Designing a minibinder against a peptidase A2 domain-containing protein

The target was a peptidase A2 domain-containing protein from a Rhodothermaceae bacterium, possibly a single domain of the full protein. The site considered here was made mostly of beta strands, with a few helix and loop residues. Strands can offer a partner both backbone groups for hydrogen bonding and side chains to pack against.

The target sequence was: MPSFESTIQNNQPLLTVQVSIPNSNLPNSSAGFVALLDTGAQLTSLSPKVPQTLGLMQIGTGTIVPASGQHINVPKFHVRIDIPIATNVQLKGGGQYQSAYLQGKDMDVFQLPFQPPNYDVLLGMDFISLFHITLFRGRFILSN

The starting design, a minibinder of 64 residues, was: DEMKLYRVRGKVKPEIFGLPADLDIDIEIILSEEEAEKGELWAMFPDKNGKQKLVKVKFEAEEI

Modelled complex:
């Protein structure tokens, strides 16, 4: 089964995801960001760094409710988020090469009102539900 | 909305380590019907410096 697999560091499953402008064919309309896999979040969010880095156009606002209970209005963006799924490809003339293809979806996301210290994307269940997830002995696996 | 299992086949010629490479893609992957009909996906391959480069892969899909 093609998959992404990595270690869990300090009880945080972190991975690099590709964030891009949807329907773009230009590589400079996308970039890699560190993401936290968070099954306790229903919705995916971006740190302020992501829209700034990519020059994303705000499409509206959303409301988040932090632990204080006060509603906070935050920017909303439309993006594509992908993870690299590992695969083996065969070279013509012999040999194999390990590569990755991008899998994910176009989605609306909110901007966080703060910069998390060690990630720029909070991946919620709205993204994670695309994959089978396994947590096993200090590793995690996302598979398609 | 509808996700199904497809066998995906394609050929691609990315630059790997600065040299053109002939690669055959033959994988099983879950796709939406729209994605399977589009017949394109993005893949990452290293360039001559080892930096990952995005390459568009065209494919044919068969539902399984």
């Amino acid at each position: 089964m093609p998959s992404f697999e990595s270690t869990i560091q300090n009880n945080q499953p972190l991975l690099t995801v590709q964030v891009s402008i949807p329907n773009s064919n230009l590589p400079n309309s996308s970039a890699g960001f560190v993401a936290l896999l968070d099954t306790g979040a229903q919705l995916t969010s971006l740190s302020p760094k992501v829209p700034q880095t990519l020059g994303l156009m705000q499409i509206g606002t959303g409301t988040i409710v932090p632990a204080s209970g006060q509603h906070i209005n935050v920017p909303k963006f439309h993006v594509r988020i992908d993870i690299p799924i590992a695969t083996n490809v065969q070279l013509k003339g012999g040999g194999q090469y390990q590569s990755a293809y991008l899998q994910g979806k176009d989605m609306d996301v909110f901007q966080l009102p703060f910069q998390p210290p060690n990630y720029d994307v909070l991946l919620g269940m709205d993204f994670i539900s695309l994959f089978h997830i396994t947590l096993f002995r200090g590793r995690f696996i996302l598979s398609n | 909305d509808e996700m199904k299992l497809y066998r995906v086949r394609g050929k691609v010629k990315p630059e790997i380590f600065g040299l053109p490479a002939d690669l055959d893609i033959d994988i099983e992957i879950i796709l939406s019907e729209e994605e399977a009909e589009k017949g394109e996906l993005w893949a990452m391959f290293p360039d001559k410096n080892g930096k990952q480069k995005l390459v568009k892969v065209k494919f044919e899909a068969e539902e399984i």

All structures and binding outcomes described here were predicted by computation, and none came from an assay. Each new design was made from the best one so far, called the working design, and compared with it. The starting design filled that role first, although it could not be placed reliably on the target.

The first design changed the binder's second and third strands with I25L and F45W, and it scored below the start. One change rearranged an aliphatic side chain and the other enlarged an aromatic one. Neither design had a dependable position on the target, so contacts could not explain the difference.

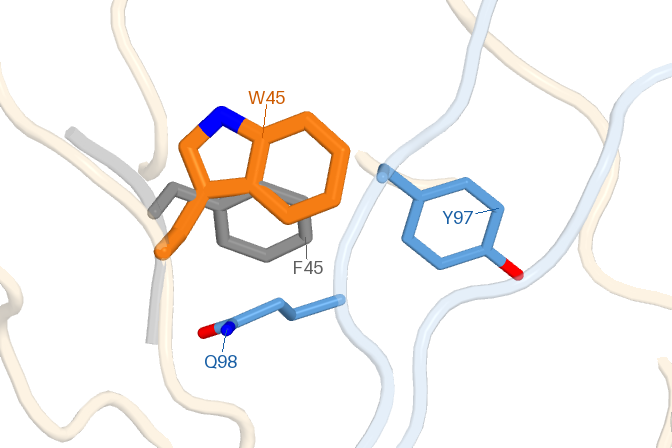
F45W near target Y97 and Q98, with the old binder overlaid on the new pose; in close-ups the old side chain is gray, the new one orange and the target's residues blue. The close-ups each come from a single predicted structure, whose polar contacts are dashed; only those that persist from model to model count as bonds in the text.

The next design changed the same strands with D24E and A43F, and predicted affinity was far higher. The binder now took a well-defined position. Its E24 formed a hydrogen bond with target Q90, backbone to backbone, and its F43 lay against target A100 and Y101. A phenyl ring can cover nonpolar surface that alanine cannot reach, which may have helped, but the changes were not tested separately. Both entered the working design.

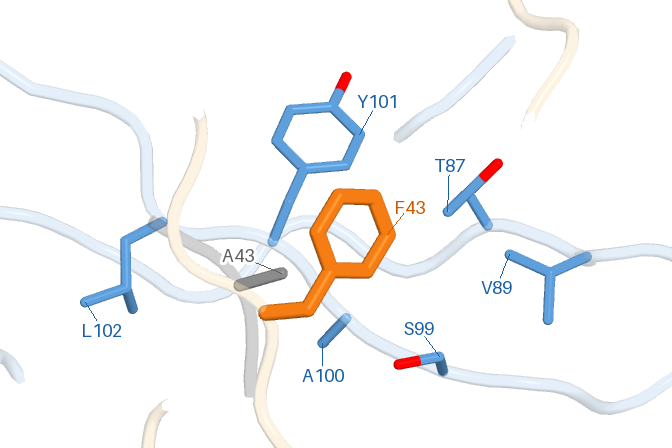
A43F among target T87, V89, A100 and Y101.

D22W in a loop, I29Y in the second strand, K38T in the helix and P46Y in the third strand came together, with a strongly negative predicted effect. Binder D22 had met target K92, and binder I29 had rested on target Y101, while the other two positions only grazed the target. The variant had no reliable placement. Three new aromatic rings may have crowded the interface, though no single change could be blamed.

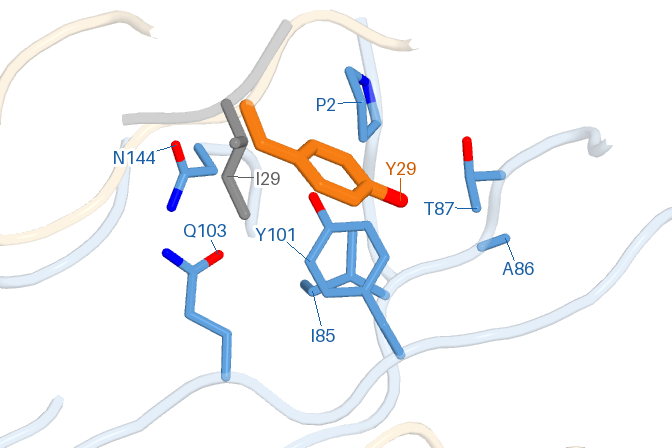
I29Y overlaid on the earlier pose, near target T87, Y101 and Q103.

I25R, alone in the second strand, scored far below the working design. Isoleucine had touched the nonpolar target V89, whereas arginine lay against target Q90. Although some contacts appeared elsewhere, binder I27 lost target Y101, and binder W42 and L54 lost target L26. The long, charged side chain seemed to disturb packing well beyond its own position.

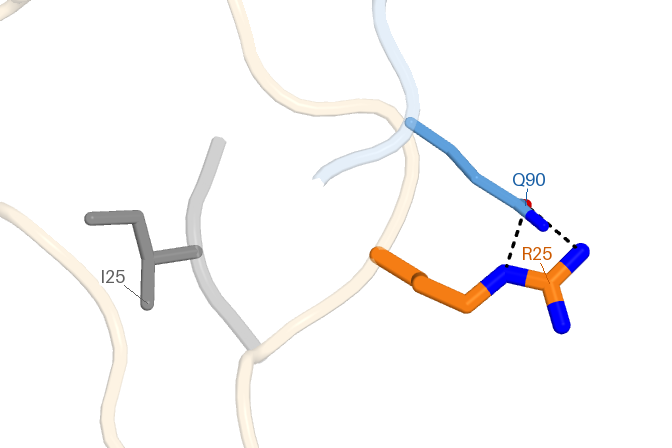
I25R beside target Q90, with the old binder overlaid on the new pose.

The loop change D22E was predicted to strengthen binding. Aspartate had already packed against target K92 and shared a backbone hydrogen bond with it. Glutamate kept both and added a salt bridge, probably because its extra methylene group brought the negative charge within reach of the lysine. D22E was carried forward.

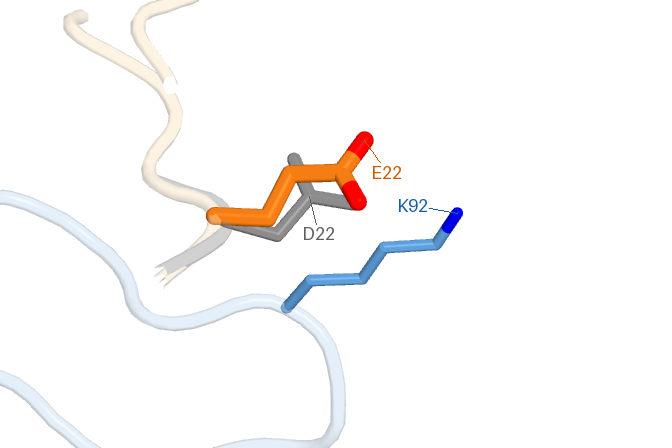
D22E beside target K92.

A design combining E24D and I25T in the second strand, E35L in the helix and W42M in the third strand was far inferior by the score. Binder D24 kept the backbone bond to target Q90, but T25 gave up target V89, and L35 could not keep the salt bridge to target R80. Binder M42 still held target L102, yet no longer covered target L26 and P27 as the broad tryptophan ring had. The salt bridge to target K92 also disappeared. Any of these losses could have contributed.

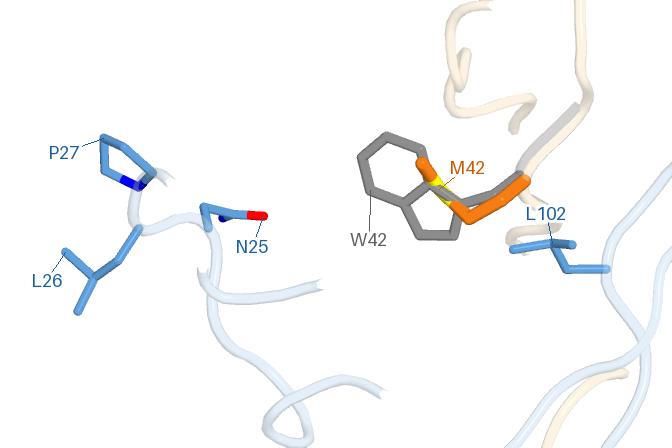
W42M with target N25, L26, P27 and L102.

With I29K alone in the second strand, predicted affinity was lower. Isoleucine had packed against target Y101 and Q103. Lysine stayed on the tyrosine and hydrogen-bonded to the glutamine, while binder F45 lost target S99. The new bond apparently did not repay the cost of putting a charge where a branched, nonpolar side chain had been.

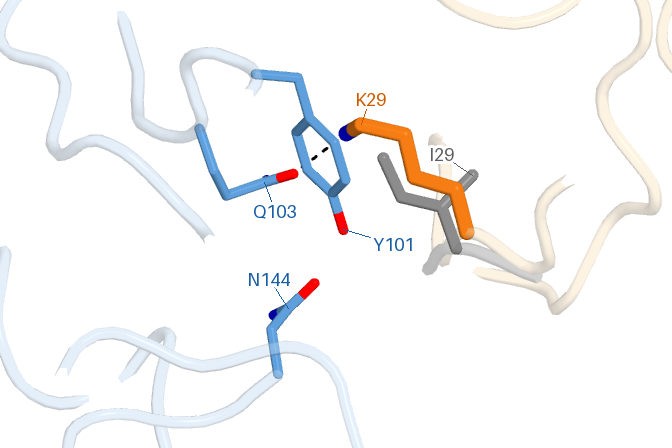
I29K with target Y101, Q103 and N144.

Pairing D26E with I29K in that strand was predicted to weaken binding greatly. Binder position 26 had no lasting contact with either side chain. K29 again bonded to target Q103, but now also lay near the positive target R80, and binder W42 lost target L26 and P27. Charge repulsion and lost packing were both plausible causes.

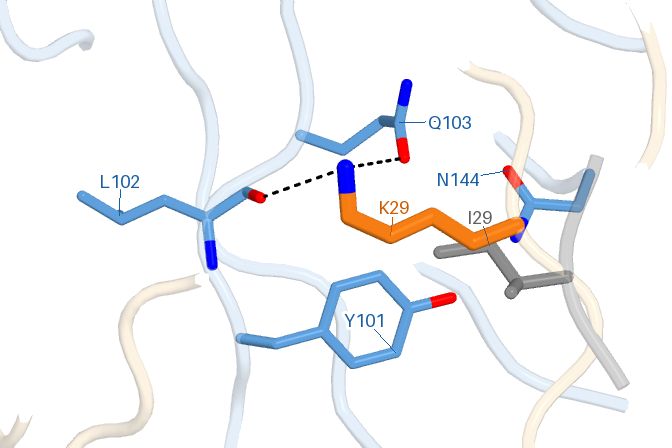
I29K with target Y101, L102, Q103 and N144.

I25A and I27Y in the second strand, F43W in the third and L54K in the fourth together scored far below the working design. The old residues had all made nonpolar contacts, collectively covering target L26, V89 and the stretch from A100 to L102. The variant could not be positioned with confidence. Shrinking one side chain, enlarging two and charging another probably spoiled the fit, in unknown proportions.

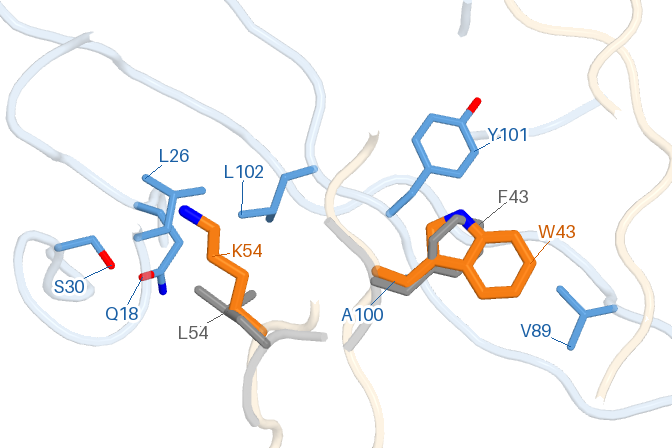
F43W and L54K overlaid on the earlier pose, near target L26, V89, Y101 and L102.

For V8A in the first strand together with I29K, the predicted effect was strongly negative. Binder position 8 had no steady hold on the target before or after. K29 hydrogen-bonded to target Q103 and N144, while binder I30 lost its packing on target N144 and binder F45 lost target S99. Alanine might also have weakened the binder's own core, something the interface contacts could not show.

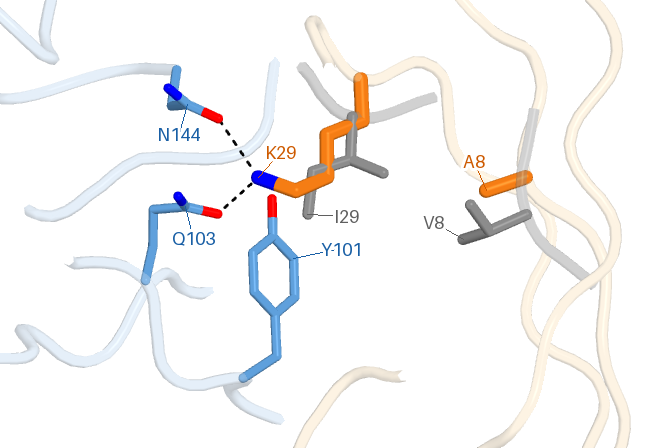
I29K and V8A, shown with target Y101, Q103 and N144.

E24Y, in the second strand, left predicted affinity about the same. The bond to target Q90 survived, as expected of one made by backbone atoms. Tyrosine added packing against target K92, while binder F45 lost target S99. Position 24 seemed tolerant of quite different side chains, and the working design kept glutamate.

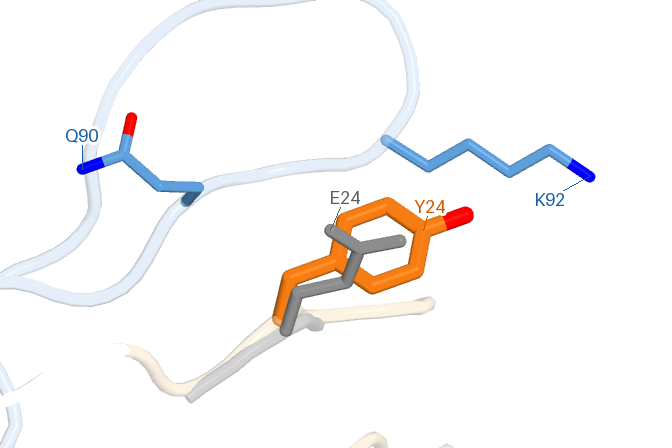
E24Y beside target Q90 and K92.

The combination of E22L, I29F, E35K and F45L, spread over the loop, strands and helix, gave much lower predicted affinity. No trustworthy placement remained. The changes removed the acidic partners of target K92 and R80, putting a positive charge in place of the latter's partner. They also reshaped side chains that had lain on target Y101 and Y97, so charge and shape could both have mattered.

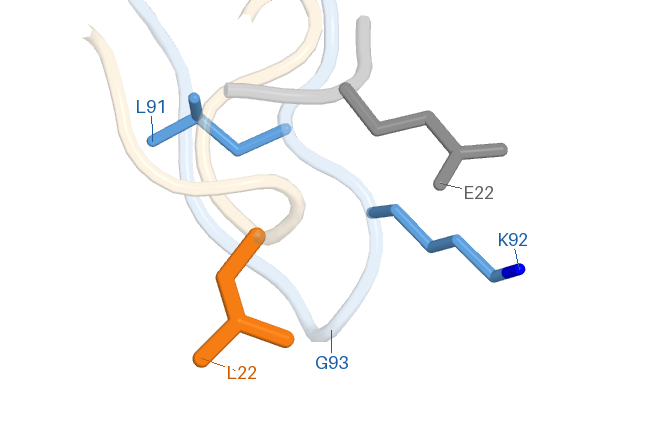
E22L overlaid on the earlier pose, near target L91, K92 and G93.

E22D in the loop, L23Y and I30V in the second strand and M44R in the third made a design far inferior by the score. Its position on the target was uncertain. Previously binder L23 had packed against target V89 and L91, I30 against target N144, and M44 had made backbone bonds to target S99 and A100. Undoing D22E probably cost something, but its share could not be separated from the altered bulk and charge elsewhere.

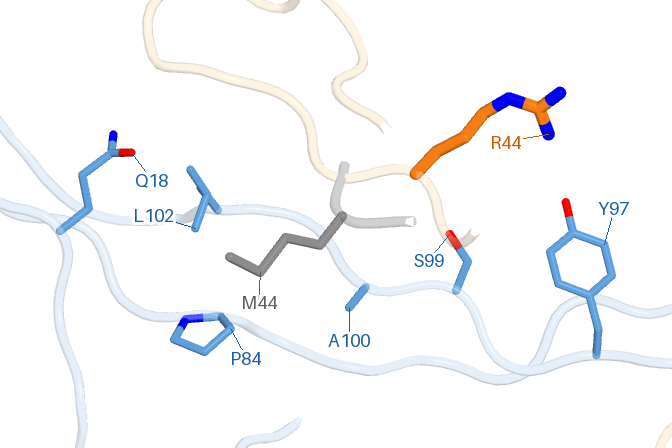
M44R near target P84, S99, A100 and L102.

F43L, alone in the third strand, was predicted to weaken binding. Phenylalanine had spanned target T87, A100 and Y101, whereas leucine reached only the tyrosine. A new contact between binder M3 and target L130 did not make up the difference. Since both side chains are hydrophobic, the result suggested that the ring's size and flat shape mattered.

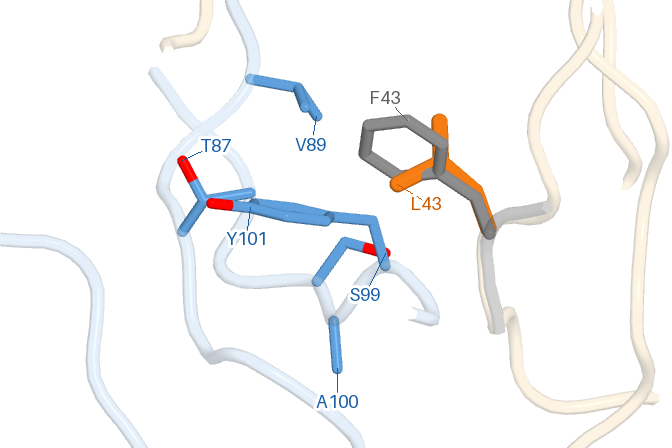
F43L among target T87, V89, A100 and Y101.

Four strand changes, E24K, F43L, P46F and L54M, together had a large negative predicted effect. The binder no longer settled into a dependable position. Besides losing the ring at position 43, it had reversed a charge beside target Q90, replaced a rigid proline near target Y97 and altered the leucine lying on target L26 and L102. Only F43L had been tested alone.

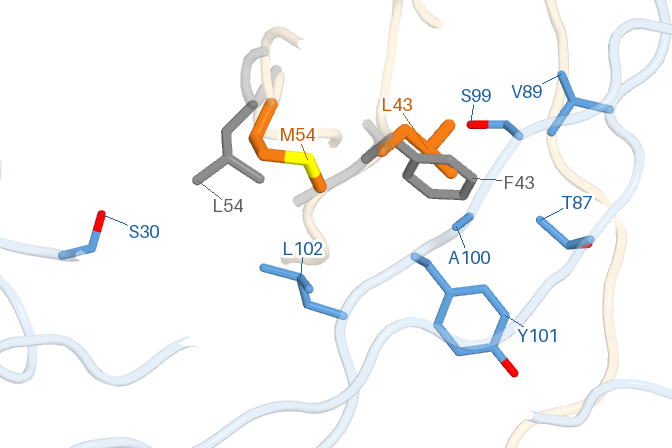
F43L and L54M near target S30, V89, Y101 and L102.

M44I, in the third strand, scored about level with the working design and was not kept. Isoleucine preserved the backbone bonds to target S99 and A100. Elsewhere, gains such as a backbone bond from binder E28 to target Y101 came with losses such as binder I25 leaving target V89. Position 44 appeared to act mainly through its main chain.

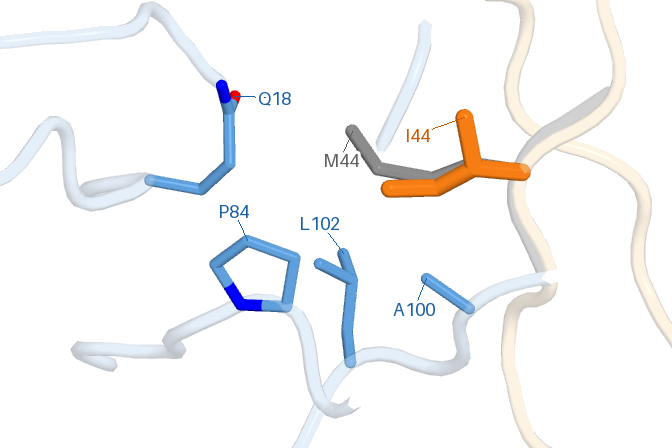
M44I with target Q18, P84, A100 and L102.

L5R in the first strand, V41 in place of leucine (L41V) and M44L in the third, and K56P in the fourth together scored above the working design. Binder V41 packed against target Y101, which leucine had only brushed. R5 grazed target N144, L44 kept the backbone bonds, and P56 made no lasting contact. Binder M3 gained target K105, E28 a backbone bond to target Y101, and I30 traded target N144 for L130, while binder I25 and F45 lost target V89 and S99 respectively. Valine suits strands and its new packing may have helped, but no change was isolated. All four were carried forward.

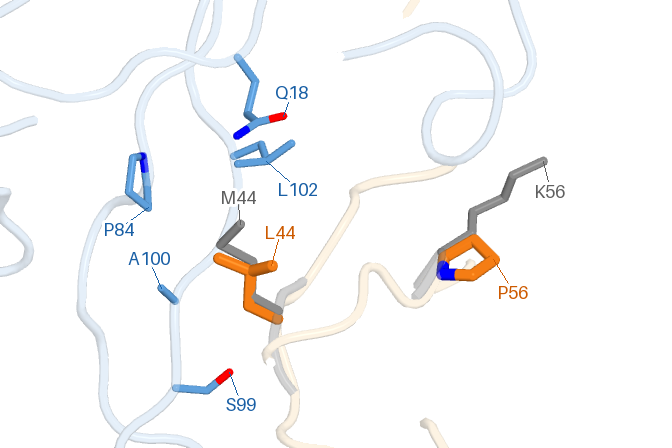
M44L and K56P, shown with target P84, S99, A100 and L102.

With K11E in the first strand, F17L and E22R in loop positions and E34M in the helix, predicted affinity was lower. Binder R22 kept its backbone bond and packing with target K92 but set a positive charge beside the lysine, a plausible penalty. Binder positions 17 and 34 lost faint contacts with target Y97 and N23, and position 11 remained without a steady partner. Packing around target Y97 also shifted, so repulsion was not the only candidate.

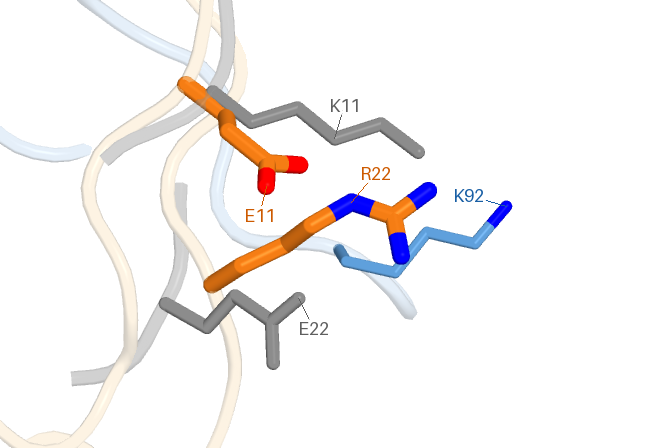
E22R and K11E, shown with target K92.

I29K was then made alone in the second strand of the updated working design, and it was predicted to weaken binding greatly. Isoleucine had rested on target Y101, and with lysine the binder had no reliable placement. The penalty exceeded that of the earlier single change, suggesting that the cost of a substitution depended on the surrounding sequence.

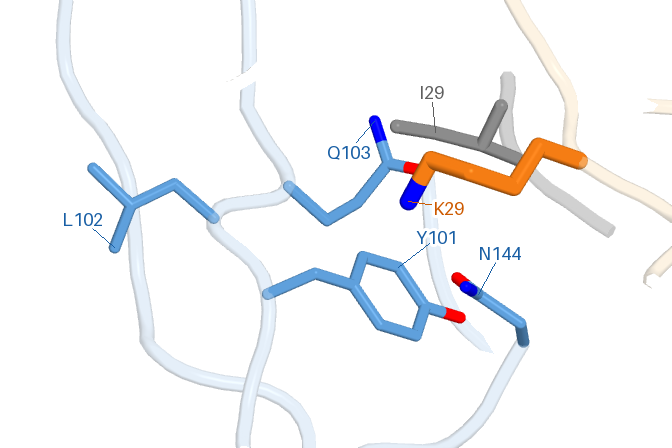
I29K overlaid on the earlier pose, near target Y101, L102, Q103 and N144.

The best design overall carried L5R, D22E, D24E, L41V, A43F, M44L and K56P. It scored far above the start, and its interface was predicted with confidence.

Its sequence was: DEMKRYRVRGKVKPEIFGLPAELEIDIEIILSEEEAEKGEVWFLFPDKNGKQKLVPVKFEAEEI

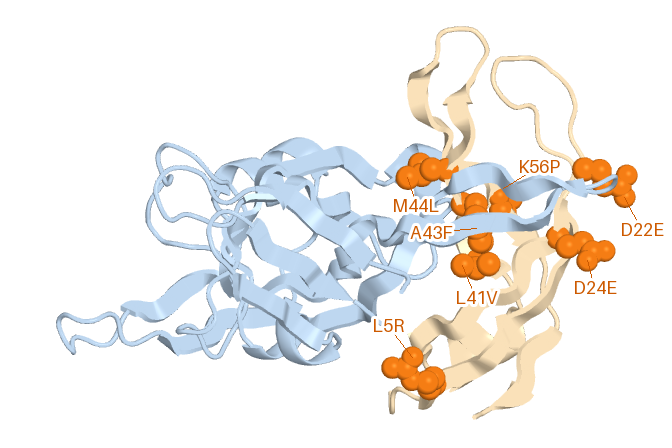
The whole final complex, with the target pale blue, the binder pale orange and side chains that differ from the start as orange spheres.

The predictions favored a binder that met the target's strands backbone to backbone, with binder positions 22 and 24 bonded to target K92 and Q90, and positions 42 and 44 to target L102 and A100. Nonpolar side chains surrounded these bonds. Binder I27, I29, V41 and F43 gathered on target Y101, with phenylalanine preferred to leucine at 43. Binder W42 and L54 covered target L26 and L102, binder L23 met target V89 and L91, and binder I16, F45 and P46 lay on target Y97.

Acidic side chains were favored near the target's basic residues. Binder E35 paired with target R80, and glutamate was preferred to aspartate at binder position 22 beside target K92, although that salt bridge was absent from the final model. There was room for tyrosine at binder position 24 and for other aliphatic residues at 44. The clearest things to avoid were arginine at binder position 25, lysine at 29 even when it gained a hydrogen bond, and remodelling several established packing or charge contacts at once.